Nanobody substitutions at a tryptophan site on thioredoxin

A tryptophan lies in a strand of the target, thioredoxin, and that strand and a nearby helix form the site for the nanobody variants compared here. Nothing is measured in an assay: all structures and effects on binding are computed.

Target sequence: MSKFGELINAQVPVLIDFYTDWNESSVSMHPVIKDVAAALGDKAKVIKIDVDKNQELAEALRIKGLPTLMIYKEGQMIWRQSGELDANTIIGIVQEQFSL

Starting nanobody: DVQLVESGGGLVQPGGSLRLSCAASGFTGSKYYMGWFRQAPGKEREFIGGIYPSGRFAYYAVSVKGRFTISRDNSKNTLYLQMNSLRPEDTAVYYCAAADRLLSDNEEFYDYWGQGTLVTVSS

The two are predicted to dock like this:
């Protein structure tokens, strides 16, 4: 099983932030993702992946816009969006997965 | 077979309101993620917001947040878009779309599309 495959097969929803250090929107989203992680606690797994250090994975997932946010549940991608979102929106999207 | 039909478009003045409907047939609507997109003349189609199968949670593109509201009535298989405080830049053909796997701002993830309904915001 790949390292990425292990990450997305958690018992809780997995929120992934694909970012780069040079992209302004990715940098602006760091405090937002931190707030999301704090609000969700152990109810979700929040992971940040540096695209520059994970180029093969980013190509396989067709990462084009930055940042790209994804939610996986039970190993399946169930949400994907690029660009900036506020913390309350992201929290709401993740929390919807608890009801499904 | 799944069909989506938008209605409710028309001409409205700036600051006005309009409610769009998307009637769905050929599926149980409560299984599907639904989205609204729009395409202004000469521009690419853009995501304006989406709603989860339950109808309890929706979210929006920054350009329309606070002005537009998405809701759904799963008993009628109908998706709604309430548009308030309309601006000339909201002029576009509005499309509803449905996906069975995930909600996304990327149109490639939606399997079913309506024909569109034109909204014109002009004085």
């Amino acid at each position: 099983m790949s390292k990425f495959g292990e990450l997305i097969n958690a018992q809780v929803p997995v929120l992934i932030d694909f970012y780069t250090d040079w992209n302004e929107s990715s940098v602006s989203m760091h405090p937002v993702i931190k707030d999301v992680a704090a609000a969700l606690g152990d109810k979700a797994k929040v992971i940040k992946i540096d695209v520059d250090k994970n180029q093969e994975l980013a190509e396989a997932l067709r990462i084009k816009g930055l940042p790209t946010l994804m939610i996986y549940k039970e190993g399946q991608m169930i949400w994907r969006q690029s660009g900036e979102l506020d913390a309350n929106t992201i929290i709401g999207i993740v929390q919807e997965q608890f009801s499904l | 077979d799944v069909q989506l039909v938008e209605s409710g478009g028309g001409l409205v003045q700036p600051g006005g309101s309009l409610r769009l409907s998307c009637a769905a047939s050929g599926f149980t609507g409560s299984k599907y993620y639904m989205g609204w997109f729009r395409q202004a003349p000469g521009k690419e189609r853009e995501f304006i917001g989406g709603i989860y199968p339950s109808g309890r949670f929706a979210y929006y593109a920054v350009s329309v947040k606070g002005r537009f509201t998405i809701s759904r009535d799963n008993s009628k298989n109908t998706l709604y878009l309430q548009m308030n405080s309309l601006r000339p830049e909201d002029t576009a053909v509005y499309y509803c779309a449905a996906a069975d796997r995930l909600l996304s701002d990327n149109e490639e993830f939606y399997d079913y599309w309506g024909q569109g309904t034109l909204v014109t915001v002009s004085s």

Numbering is sequential along each chain and follows no antibody scheme. All substitutions are in the binder. Each mutant is made from, and compared with, the parent sequence, meaning the best design so far.

F57I replaces a CDR2 ring that rests on G92 and I93 of the target helix. By prediction, it appears to compromise binding. No reliable pose emerges, but a branched side chain may cover this patch less well in these surroundings.

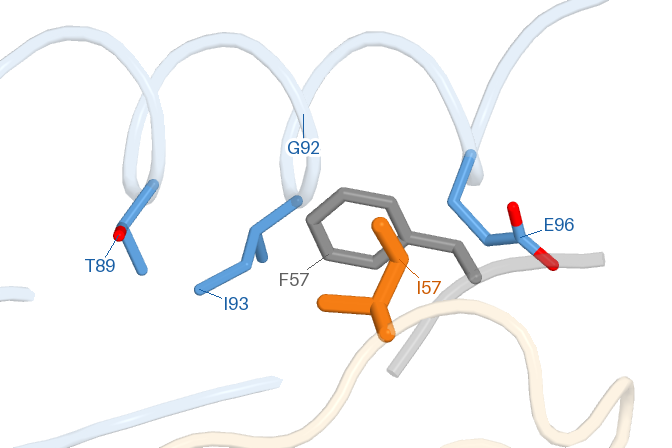
F57I near target T89, G92, I93 and E96, with the old side chain gray, the new one orange and target residues blue. Dashes in these pictures mark polar contacts in a single prediction; the discussion ignores those that don't recur across predictions.

S54N, R101W and L102Y come together. S54 in CDR2 grazes target E96, while in CDR3 R101 grazes target M77 and I78, and L102 lies against I78 and W79. The set weakens predicted binding. Its placement is uncertain; larger rings may crowd the strand, but no single substitution can be blamed.

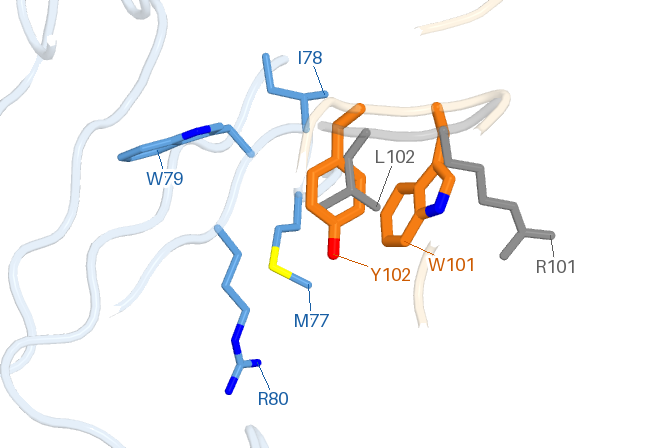
L102Y and R101W, laid onto the parent's pose, beside target M77, I78, W79 and R80.

S54K puts a lysine where serine brushes target E96. Think of it as neutral for predicted binding, so the parent sequence stays. The lysine only skims target S99 and L100, which suggests its charge finds no useful partner.

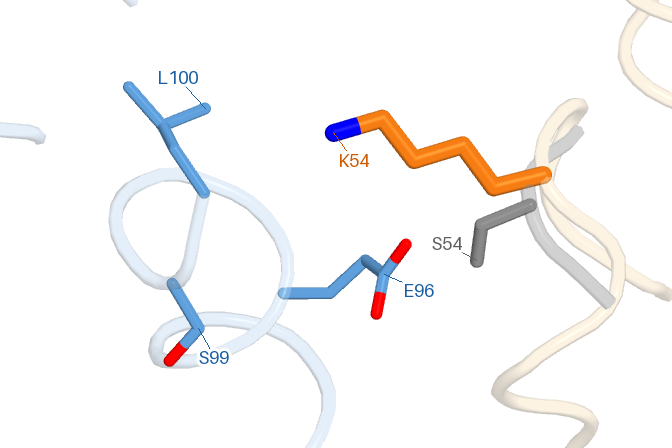
S54K with target E96, S99 and L100.

S54L, Y59F and R101G alter the lightly engaged S54 and R101 along with CDR2's Y59, which hydrogen-bonds to target W79 and Q81 and packs against both, plus T89 and I93. Computed binding trails that of the parent sequence. There is no dependable pose, and loss of the tyrosine hydroxyl is only one possible cause.

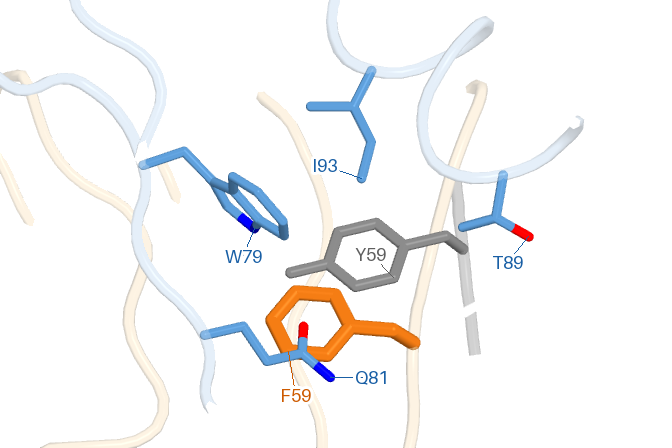
Y59F with target W79, Q81, T89 and I93.

D105P changes a CDR3 aspartate that leans on target Q81. With it, the modelled complex seems more loosely bound. The geometry is unresolved, but proline restricts the backbone and may bend the loop away from the strand.

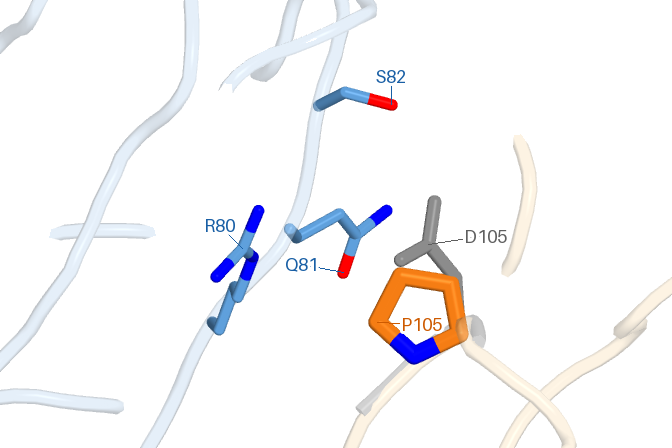
D105P, laid onto the parent's pose, beside target R80, Q81 and S82.

S104W replaces a CDR3 serine that hydrogen-bonds to the backbone of target R80. In the prediction, this appears to impair binding. The mutant has no settled placement; an indole probably fits poorly where serine approaches the strand so closely.

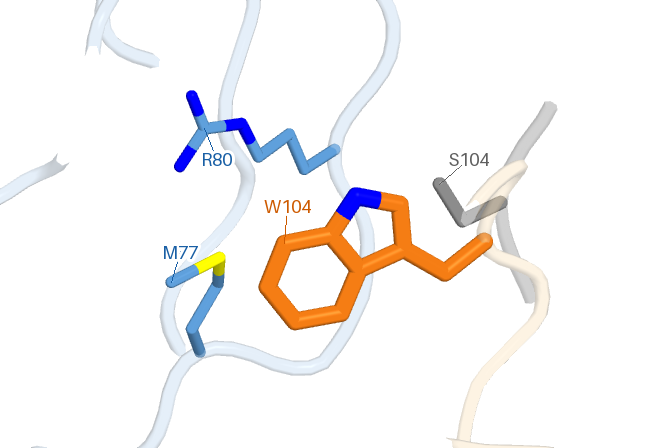
S104W with target M77 and R80.

F57Y, L102F and S104Y enlarge the residues that meet, respectively, target G92 and I93, I78 and W79, and the R80 backbone. Together they reduce predicted binding. Crowding along the strand is plausible, though there is no trustworthy pose and the effects cannot be separated.

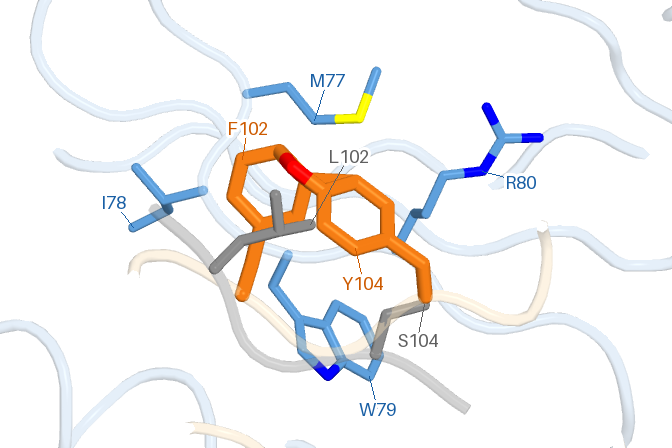
L102F and S104Y with target M77, I78, W79 and R80.

L102D puts an acid where leucine covers target I78 and W79. Think of it as a downgrade to expected binding. Its contacts are uncertain, but a carboxylate would likely give up water for little return against these nonpolar residues.

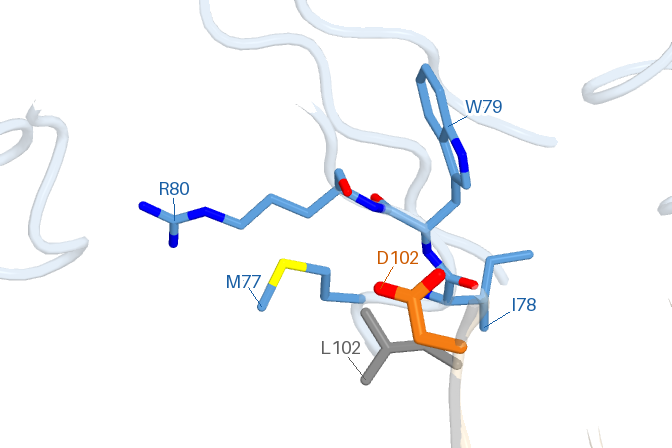
L102D, laid onto the parent's pose, beside target M77, I78, W79 and R80.

Y59I removes the tyrosine that spans target W79 and Q81 on the strand and T89 and I93 on the helix. Predicted binding falls short of the parent's. No clear pose results, and isoleucine presumably lacks both the reach and the hydrogen bonding needed here.

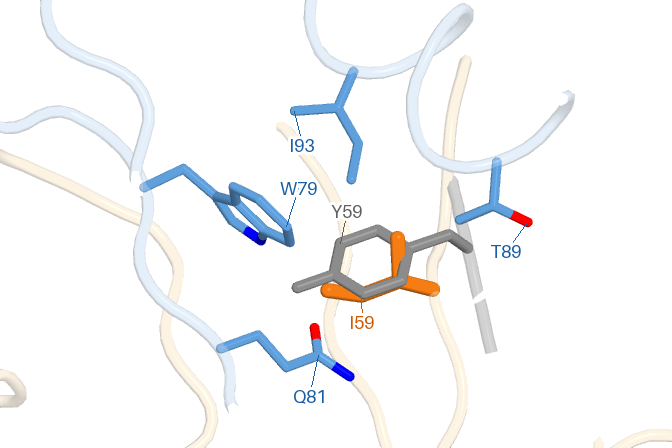
Y59I with target W79, Q81, T89 and I93.

L103P changes a CDR3 leucine in faint contact with target I78, W79 and R80. With it, the computed complex seems less tightly held. Its arrangement is in doubt, but proline has no amide hydrogen and may prevent backbone pairing with the strand.

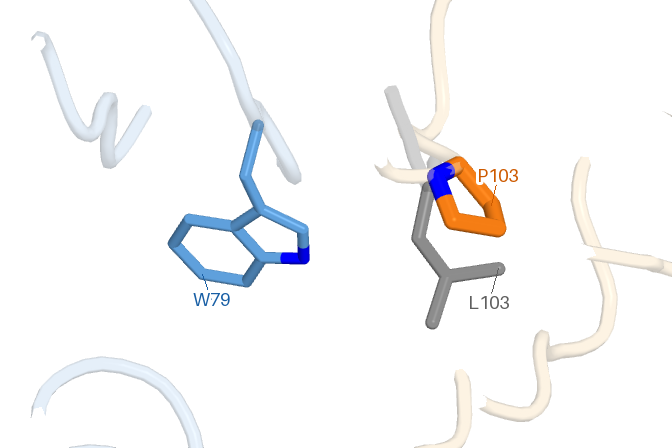
L103P with target W79.

F109Y adds a hydroxyl to a CDR3 ring that lies against target R80. By prediction, it appears to boost binding, and it is carried forward. Y109 packs against target M77 as well as R80, although binder L102 loses its packing with target W79. The ring's wider coverage may outweigh that loss.

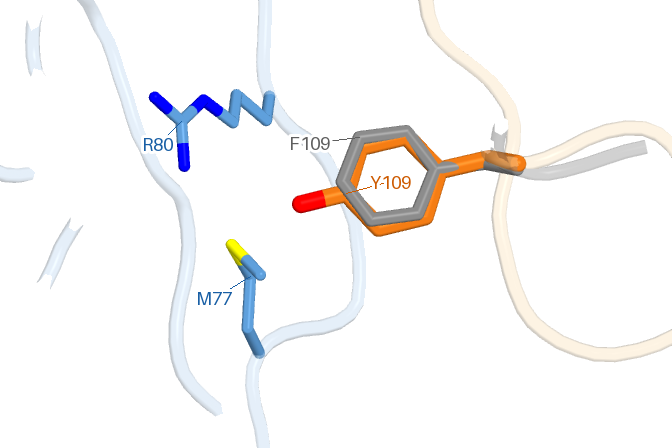
F109Y with target M77 and R80.

S54T, L102V and D105P are combined. In this parent, S54 grazes target E96, L102 rests on target M77 and I78, and D105 touches target Q81 and hydrogen-bonds to the side chain and backbone of S82. The combination greatly weakens predicted binding. No credible pose is found, and the proline, already unfavorable alone, is the likeliest cause.

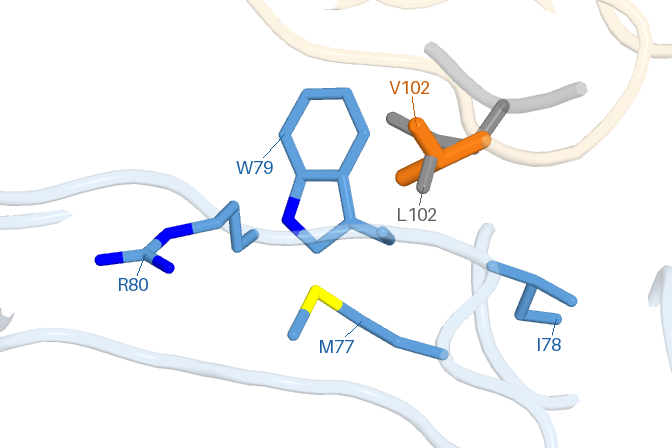
L102V with target M77, I78, W79 and R80.

Y52F takes the hydroxyl from a CDR2 tyrosine that packs against target E96 and hydrogen-bonds to Q97. Think of it as a large upgrade to predicted binding; it joins the parent sequence. F52 contacts target W79, I93 and E96. Binder F57 gains packing with target E96 and binder L103 pairs its backbone with that of target I78, while binder D105 loses its bond to the target S82 side chain. The less polar ring probably settles better between strand and helix.

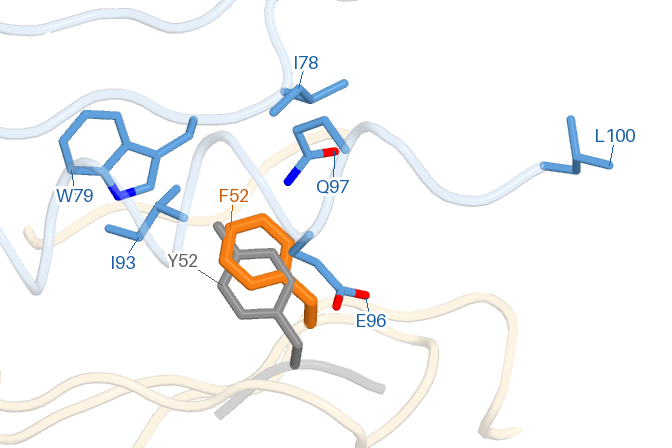
Y52F with target I78, W79, I93, E96, Q97 and L100.

Y59A truncates the tyrosine that bonds to target W79 and Q81 and also covers T89 and I93. Modelled binding trails that of the parent sequence. Alanine scarcely reaches target W79, Q81 and I93. New contacts, from the binder's Y60 backbone to target Q81 and from its S104 and D105 to target R80, apparently cannot replace the ring and hydroxyl.

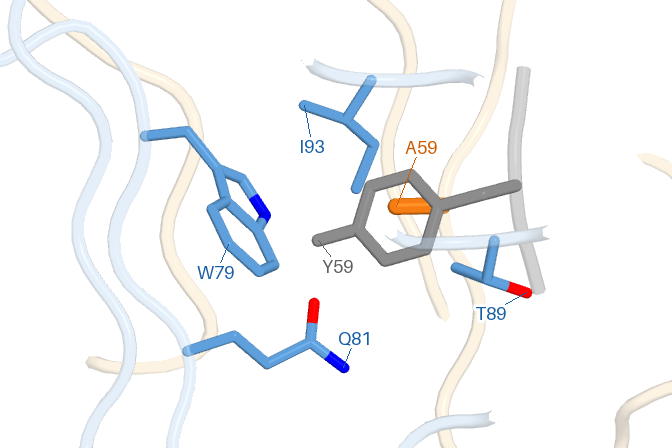
Y59A with target W79, Q81, T89 and I93.

F57I is now made in a parent where F57 touches target G92, I93 and E96. With it, the modelled complex seems just as tightly bound, and F57 stays. Isoleucine keeps the same partners, while binder R56, S104 and D105 add contacts with target E96, R80 and Q81, respectively. The contrast with the earlier F57I mutant suggests that the ring matters less once F52 and Y109 are present.

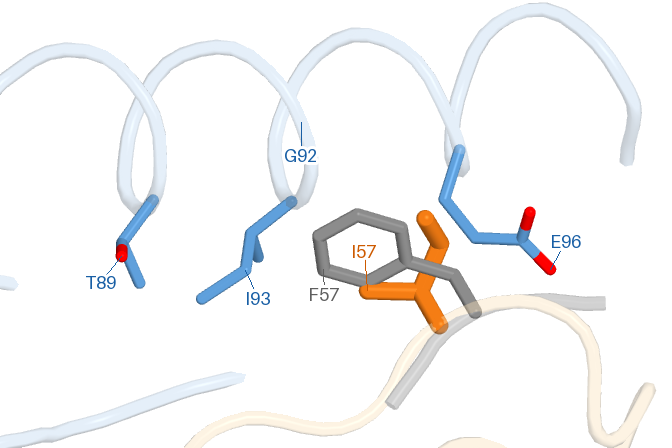
F57I with target T89, G92, I93 and E96.

G29F, L102V and N106D come together. G29 in CDR1 and N106 in CDR3 have no consistent target contact, and L102 rests on target M77 and I78. In the prediction, the set appears to strengthen binding, and all three are kept. F29 still has no steady partner, V102 reaches target M77, I78 and W79, and D106 forms a salt bridge with target R62. Binder S104, D105 and Y109 pick up contacts with target R80, Q81 and M77, respectively. The charge pair and the compact valine may both help, but neither is tested alone.

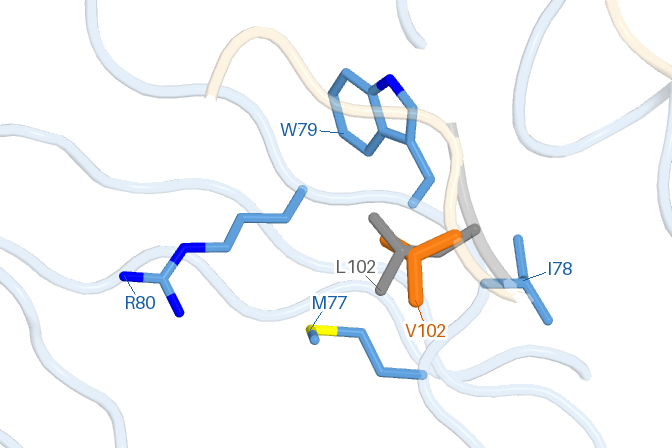
L102V with target M77, I78, W79 and R80.

R56Y, R101Y and D105R each alter a charge. R56 in CDR2 forms a salt bridge with target E96, R101 skims target M77 and I78, and D105 hydrogen-bonds to target Q81 and the S82 backbone. The set sharply weakens predicted binding. No reliable pose remains; losing the salt bridge and placing a long cation against the strand could each contribute.

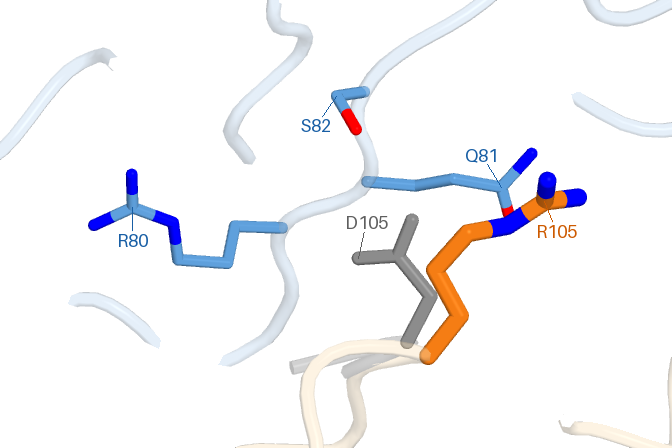
D105R with target R80, Q81 and S82.

The best design overall carries G29F, Y52F, L102V, N106D and F109Y. It is predicted to bind far better than the start, and its interface is modelled with confidence.

Final nanobody: DVQLVESGGGLVQPGGSLRLSCAASGFTFSKYYMGWFRQAPGKEREFIGGIFPSGRFAYYAVSVKGRFTISRDNSKNTLYLQMNSLRPEDTAVYYCAAADRVLSDDEEYYDYWGQGTLVTVSS

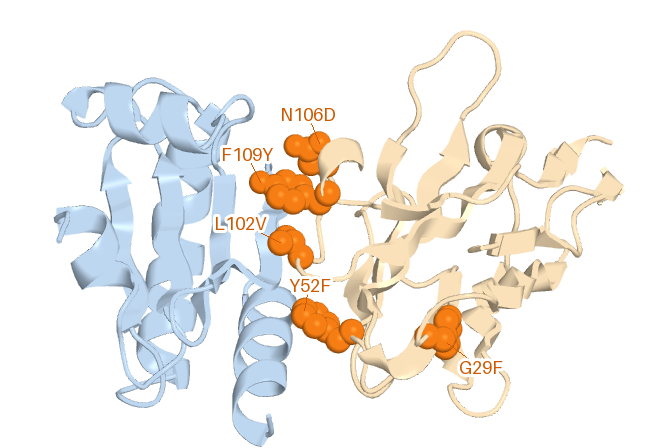
The whole final complex, with the target pale blue, the binder pale orange and side chains that differ from the start as orange spheres.

The predictions favor a binder whose CDR2 spans the target's helix and strand with aromatic rings. Position 52 does better with phenylalanine than tyrosine against target I93 and E96, whereas position 59 favors tyrosine, which hydrogen-bonds to target W79 and Q81. Position 57 suits a hydrophobic side chain, with isoleucine matching phenylalanine only in the later background.

Along the strand, the predictions favor a close-lying CDR3: an aliphatic residue at 102, a backbone at 103 free to pair with target I78 and R80, small polar residues at 104 and 105, and tyrosine at 109 against target M77 and R80. Complementary charges surround these contacts, pairing binder R56 with target E96, binder K65 with target D86, and binder D106 and E108 with target R62. The changes to avoid, on these predictions, are proline at 103 or 105, an acid at 102, a bulky ring at 104 and an aliphatic replacement for Y59.